The target is a DUF1488 family protein from Paraburkholderia.

Target sequence: MDSTFAADVSLSADGKLVLFFISAHNQSVQCSISREALEQHFWLPAGANDARTLKAFADGRQRITAAAERRMLKSSGAPIALNTAEFARQ

Starting antibody Fv, with VH and VL each numbered sequentially: VH: QVQLVQSGAEVKKPGASVKVSCKASGYTFTDSLIHWVRQAPGQGLEWMGYILLSYGIKNYHQNFKDRVTMTRDTSISTAYMELSRLRSDDTAVYYCARVDLDDFYHNAMDPWGQGTTVTVSS VL: DIVMSQSPSSLSASVGDRVTITCKSSQSLYNSDLKKNLLAWYQQKPGKSPKLLIYWADKLESGVPDRFSGSGSGTDFTLTISSLQPEDFATYYCQQGRRRPTFGQGTKLEIK

Modelled complex:
């Protein structure tokens, strides 16, 4: 399963999540990754602005989508939330 | 110096589309988040959305989501905002404004483009 | 979304006066990682684009005269012009940078 980013990537209203979609099996699945996960695992400095946050997400897109796809194998289309624990021991 | 230079004024009829360009000069085009903000005559500033220039990642305000498209062409250092199905209340000055990735501890916009006046009239 | 409210909507003052403009947010703008309030102030002169004056609520942007100052924390913020000059005729906007940008409605400053 090859994943592609959906073009619509945003920050949540509280700024604590990056929101994105993955496409698999002809369906779009709603996903998020926490700012804390980006800080701990994707080189995002604490307190970084939105532009830097989106850049860190995009730089890490292959690793982030792989994690989302692994979670999708265990779900039936429910939204996927990626937290710090998702990347702790890979 | 970093500058944002926008395309010239436009006059459109209701139902048409407009595409405003925003050309960056300087070495930081791909290190930028470009916001689009409009201002109706005598009114305040209304945020429309952003585009991250390095990857084309974008997000639109709900009020514009079904009518706005934001794109970029990195080969000519230019961002674009297209607004479709224009109405008379879309008459405004449209600004692009930059947030630098290297100013990563704040989200203030600097610089702003000079603005593009779009007039929608019958 | 964070609502930004400015007061007054308009203001007349004389050259040399001290002027204050207030901005209130519906939610705290304090960022605990930076220990800063994510609020910016802009000046817009007629026919011109906005110009950044202040970021982090109290930090002056390079090239801005030191008669401008910002203060406040949490939800309540103030822009002060200590000795008004003729070139300060403009509309002033606050903007929160904690989330997706929102602006105050503006304060028009007229100089007598």

All structures and outcomes here are computed predictions, and none has been measured in the laboratory.

VH Y55, in CDR-H2, rests against target A58 and R61 and hydrogen-bonds to D59. Does VH Y55I reduce predicted affinity?

Yes, predicted affinity falls, and the starting design remains the working design. No reliable pose emerges, but isoleucine lacks both the ring and the hydroxyl, which probably suit this helical patch.

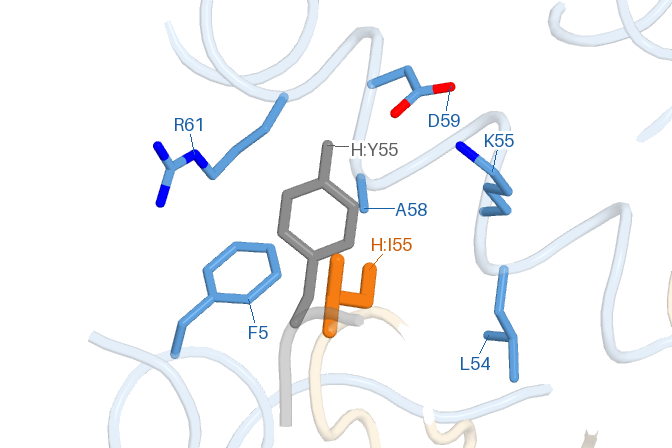
VH Y55I near target A58, D59 and R61, with the old side chain gray, the new one orange and target residues blue. Each close-up shows one of several predicted models, with close polar atoms joined by dashes; only those that persist from model to model count as bonds in the text.

VH Y105, in CDR-H3, touches target G47. What happens to binding when VH Y105L is paired with VH Y55V, which replaces the partner of target D59?

It likely goes down, and the pose is uncertain. Losing VH Y55 could be explanation enough, so the effect of VH Y105L is unknown.

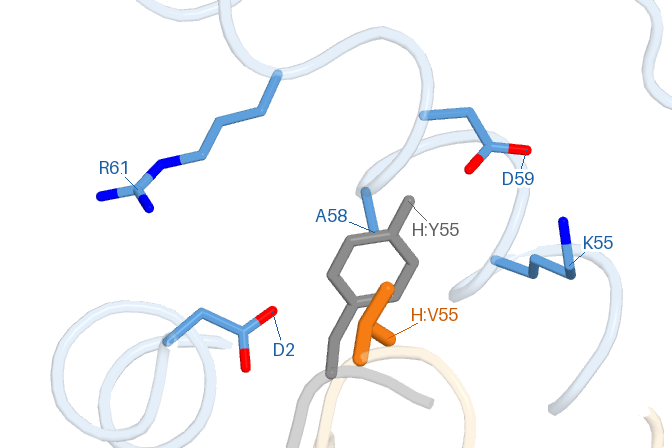
VH Y55V near target A58, D59 and R61.

VL R99, in CDR-L3, lies against target A13 and D14 and hydrogen-bonds to the A13 backbone. Which word describes the predicted binding consequence of VL R99P?

Improvement, and a large one, so the mutation enters the working design. Proline sits against target L11, A13 and G15, where its compact, rigid ring may fit the loop better than a long arginine. CDR-H3 also adjusts: VH H106 and N107 gain hydrogen bonds to target G47 and D50 respectively, while VH F104 loses one to target N49.

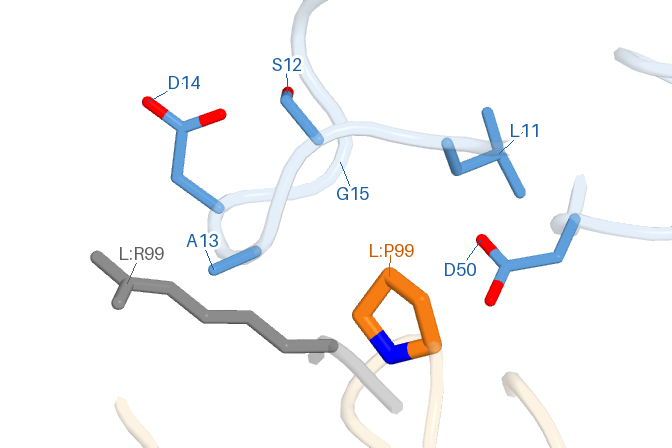
VL R99P beside the target loop from L11 to G15.

VH N107, in CDR-H3, now hydrogen-bonds to target D50. Is VH N107L expected to hurt or help binding?

It hurts predicted binding badly, and the binder cannot be placed with confidence. Leucine is similar in size but has no polar group, which suggests that this spot needs a hydrogen-bonding side chain.

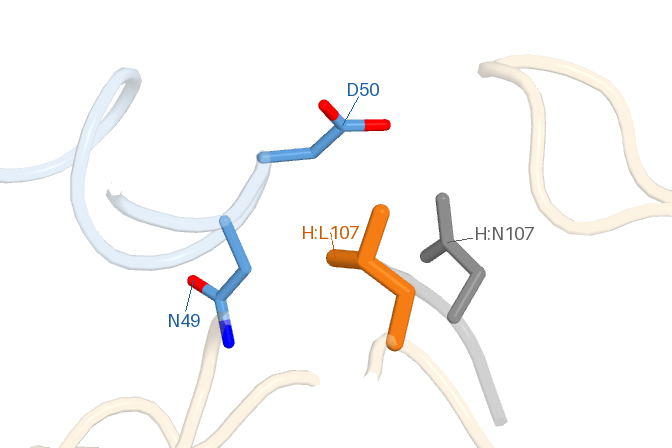
VH N107L laid onto the working design's pose, near target N49 and D50.

VH K58, in CDR-H2, only grazes target A6 and V9. Does VH K58T represent an improvement in binding?

No, a regression is predicted. The threonine's backbone hydrogen-bonds to that of target A7 and V9, while VH H106 loses contact with target G47 and N49. These mixed changes do not clearly explain the decline.

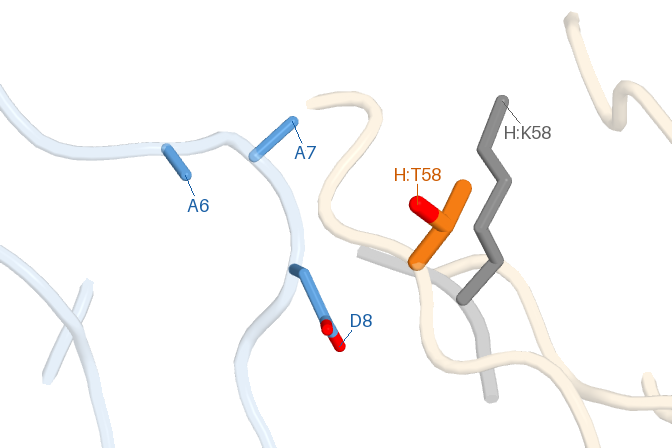
VH K58T near target A6, A7 and D8.

VL R98, in CDR-L3, makes faint contact with target A13, D14 and D50. Does VL R98E reduce predicted affinity?

Yes, computed affinity decreases. Glutamate hardly engages the target either, and VH H106 again loses its contacts. A plausible cause is the negative charge placed near acidic target D14 and D50.

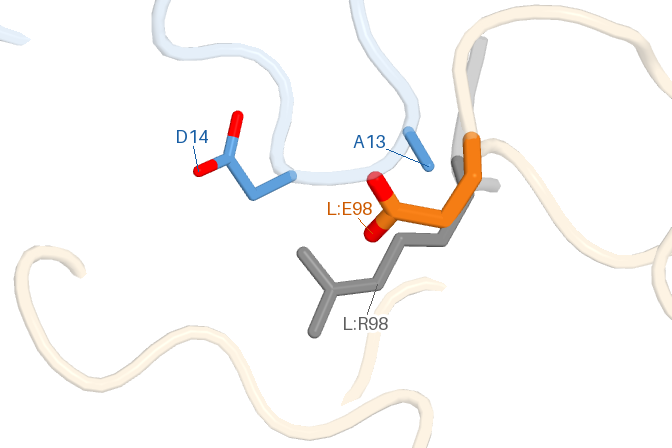
VL R98E near target A13 and D14.

In the working design, VH Y55 lies along target K55, A58 and D59, still hydrogen-bonded to D59. What happens to binding with VH Y55K?

It likely drops sharply, and no dependable pose is found. Lysine might in principle pair with target D59, but a flexible, charged chain appears to be a poor substitute for the ring and hydroxyl.

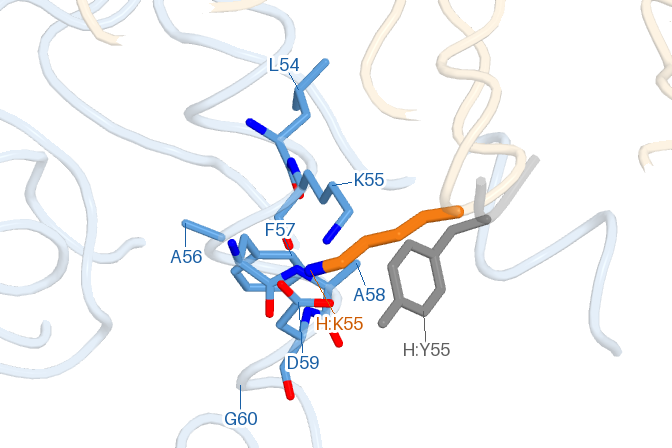
VH Y55K laid onto the working design's pose, near target K55, A58 and D59.

VH L33, in CDR-H1, sits against target A51. Which word sums up the predicted effect of VH L33I on binding?

Decline, and a steep one, with no trustworthy pose. Isoleucine is just as hydrophobic but branches closer to the backbone, so shape probably matters here.

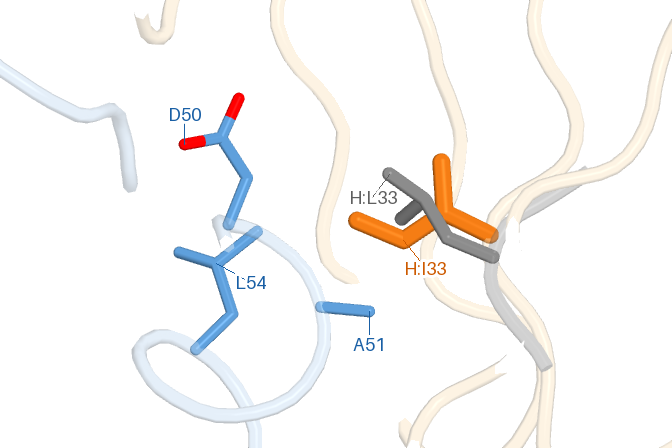
VH L33I near target D50, A51 and L54.

VL L34, in CDR-L1, touches target G47; VL R98 brushes target A13, D14 and D50; and VL P99 meets target L11, A13 and G15. Do VL L34Q, R98T and P99N together hurt or help binding?

They are predicted to hurt it greatly. The pose shifts, with VL N99 hydrogen-bonding to the target D50 backbone and VL Q34 and T98 scarcely reaching the target. Losing the proline's fit may contribute, but this round cannot separate the mutations.

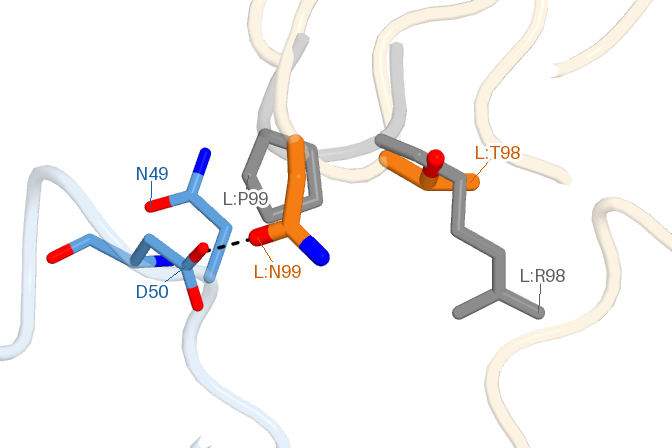
VL P99N and R98T near target N49 and D50, with the old binder laid onto the new pose.

VH L33N puts a polar amide in place of the leucine touching target A51. Is this an improvement in binding?

No, a large regression is predicted, and the pose is unresolved. Taken with the isoleucine result, this suggests that the site needs both leucine's shape and its nonpolar surface.

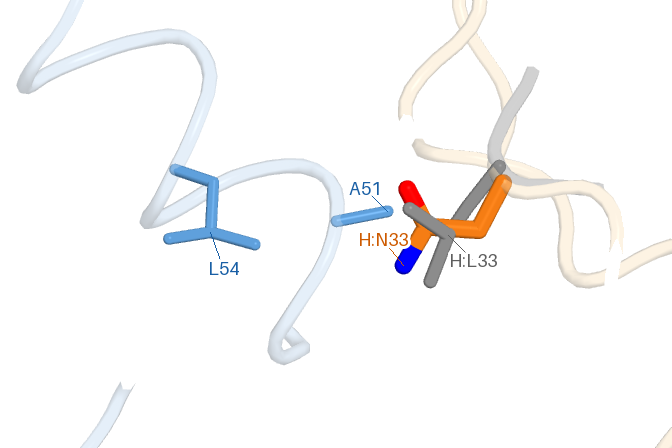
VH L33N near target A51 and L54.

VH L53, in CDR-H2, has no consistent target contact, while VH F104, in CDR-H3, leans on target G47 and A48. Do VH L53M and F104V reduce predicted affinity?

No, predicted affinity increases, and both join the working design. Neither new residue holds a steady contact in this model, so the contacts do not explain the gain, and neither mutation can be credited alone.

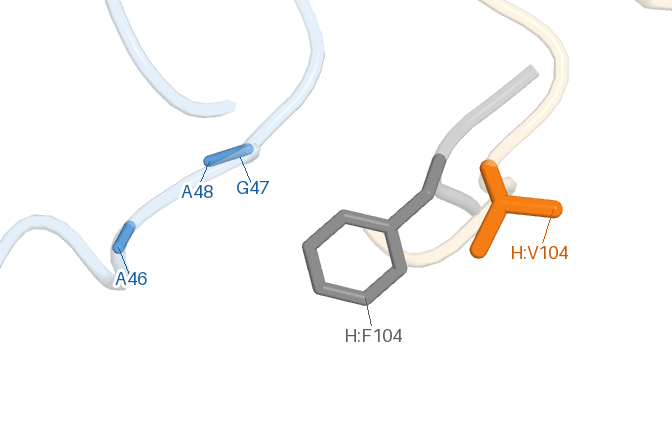
VH F104V near target A46, G47 and A48.

VH L52, in CDR-H2, nestles against target A51, L54 and K55. What happens to binding with VH L52Y?

It likely goes down a long way. Tyrosine keeps only the contact with target K55, and VH Y55 and VL P99 lose some packing too. The ring is probably too bulky for leucine's place on the helix.

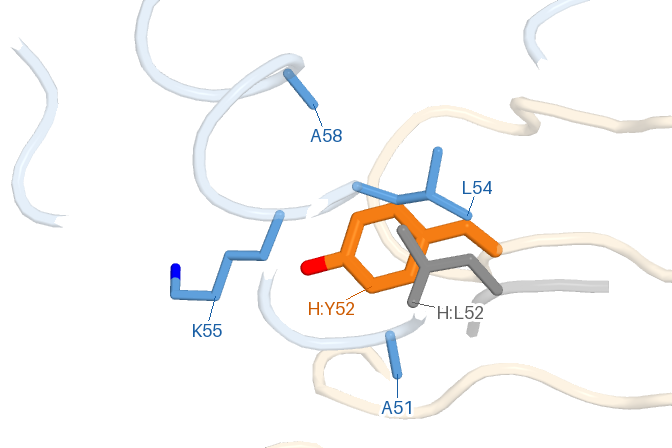
VH L52Y near target A51, L54, K55 and A58.

In CDR-H3, VH V99 skims target N49, and VH L101 meets target A51, R52 and K55. VH H106 touches target N49 and hydrogen-bonds to the G47 backbone. Which word describes the predicted binding consequence of combining VH V99I, L101A and H106N?

Improvement, and all three are carried forward. VH I99 contacts target N49 and A51, VH A101 retains target A51 and R52, and the VH N106 backbone hydrogen-bonds to target N49. Elsewhere, VH L33 and Y50 gain contacts, although VH D102 loses a salt bridge to target R52. Together, the mutations may seat the loop more closely around target N49.

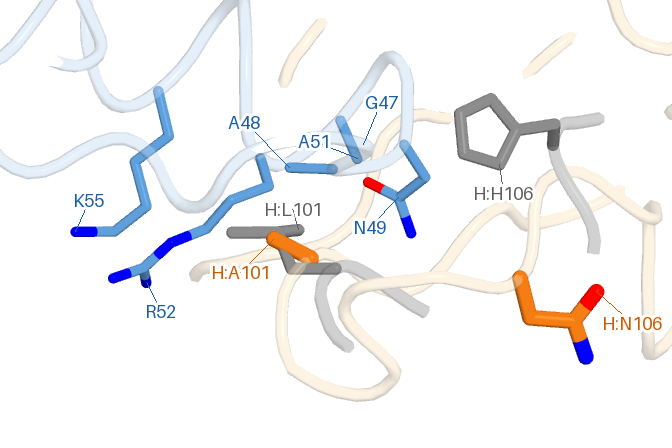
VH L101A and H106N near target G47, N49, A51 and R52.

In CDR-H2, VH Y50 presses on target L54 and hydrogen-bonds to the V9 backbone, while VH G56 just reaches target A7. Do VH Y50D and G56S hurt or help binding?

They are predicted to hurt it. Neither new residue keeps a stable contact, and VH K58 and N59 lose hydrogen bonds to target V9 and D8 respectively. Aspartate is probably too short and polar to replace tyrosine, though the serine may share the blame.

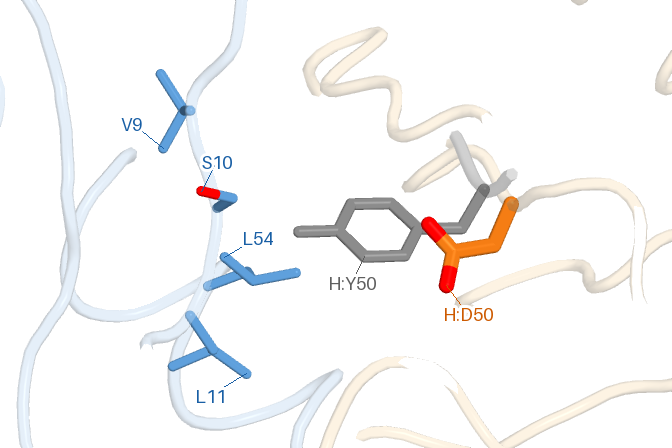
VH Y50D near target V9, S10, L11 and L54.

The VH K58 backbone now hydrogen-bonds to that of target A7 and V9. Does VH K58I represent an improvement in binding?

No, predicted binding is about the same, and lysine stays. Isoleucine preserves those bonds and adds packing against target A7 and D8. Backbone pairing may explain the tolerance, although threonine's decline in an earlier working design suggests that the side chain can still matter.

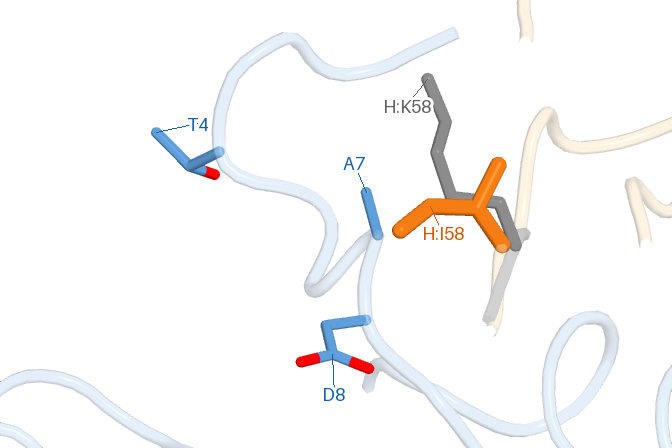
VH K58I near target T4, A7 and D8.

VH Y50 spans target V9 and L54, and VH I99 rests on target N49 and A51. Do VH Y50M and I99W reduce predicted affinity?

Yes, modelled affinity falls steeply, leaving no reliable pose. Methionine cannot supply the hydroxyl's hydrogen bond, and tryptophan may crowd the target. Either or both could be responsible.

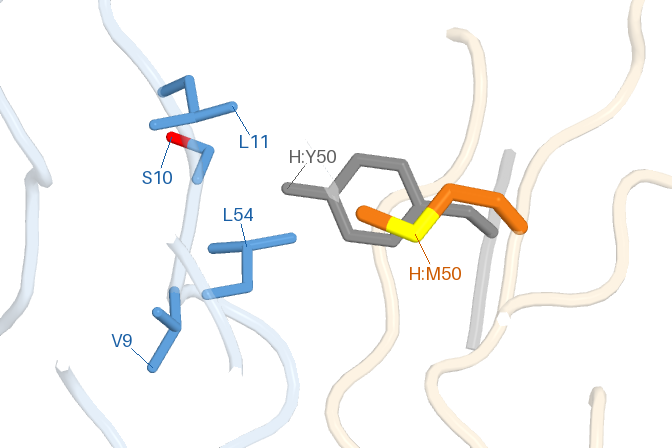
VH Y50M near target V9, S10, L11 and L54.

VH V104 contacts target P45, A48 and R52 and pairs with the N49 backbone. VH N107 touches target N49 and hydrogen-bonds to the D50 backbone. What happens to binding with VH V104E and N107H?

It likely stays put, and neither mutation is kept. Glutamate retains the backbone bond and forms a salt bridge with target R52, while histidine stays on target N49 and hydrogen-bonds to the G47 backbone. Lost contacts with target A48 and D50 may offset these gains.

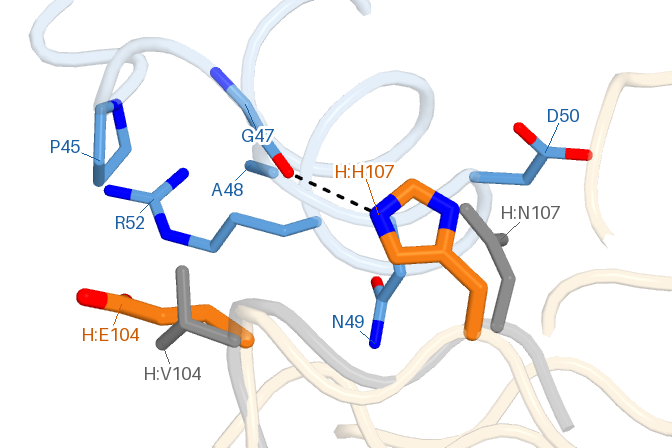
VH V104E and N107H near target P45, G47, N49 and R52.

The best design overall carries VL R99P and VH L53M, V99I, L101A, F104V and H106N. It is predicted to bind far better than the start, with a confidently modelled interface.

Its sequence: VH: QVQLVQSGAEVKKPGASVKVSCKASGYTFTDSLIHWVRQAPGQGLEWMGYILMSYGIKNYHQNFKDRVTMTRDTSISTAYMELSRLRSDDTAVYYCARIDADDVYNNAMDPWGQGTTVTVSS VL: DIVMSQSPSSLSASVGDRVTITCKSSQSLYNSDLKKNLLAWYQQKPGKSPKLLIYWADKLESGVPDRFSGSGSGTDFTLTISSLQPEDFATYYCQQGRPRPTFGQGTKLEIK

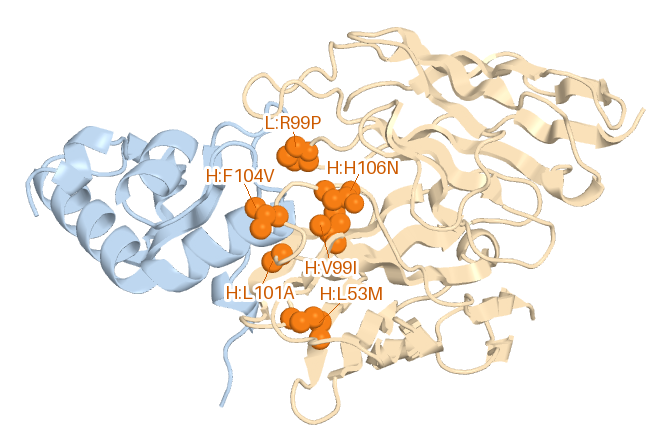
The final complex, with the target pale blue, the binder pale orange and side chains that differ from the start as orange spheres.

Along the target helix from D50 to R61, the predictions favor leucines at VH 33 and 52, against target A51 and L54, and tyrosine at VH 55, beside target A58 and D59. Tyrosine also seems preferred at VH 50, linking target L54 and V9, though it was only replaced alongside other mutations. VH 58 contributes mainly through its backbone.

Around target N49, the predictions favor CDR-H3 backbone hydrogen bonds, the combination of VH I99, A101, V104 and N106, and a hydrogen-bonding side chain at VH 107. At the target loop from L11 to G15, proline at VL 99 gives the clearest predicted gain from a single mutation.

The changes to avoid, on these predictions, are aromatic bulk at VH 52, altered branching or polarity at VH 33, loss of tyrosine at VH 55, a nonpolar residue at VH 107 and negative charge at VL 98.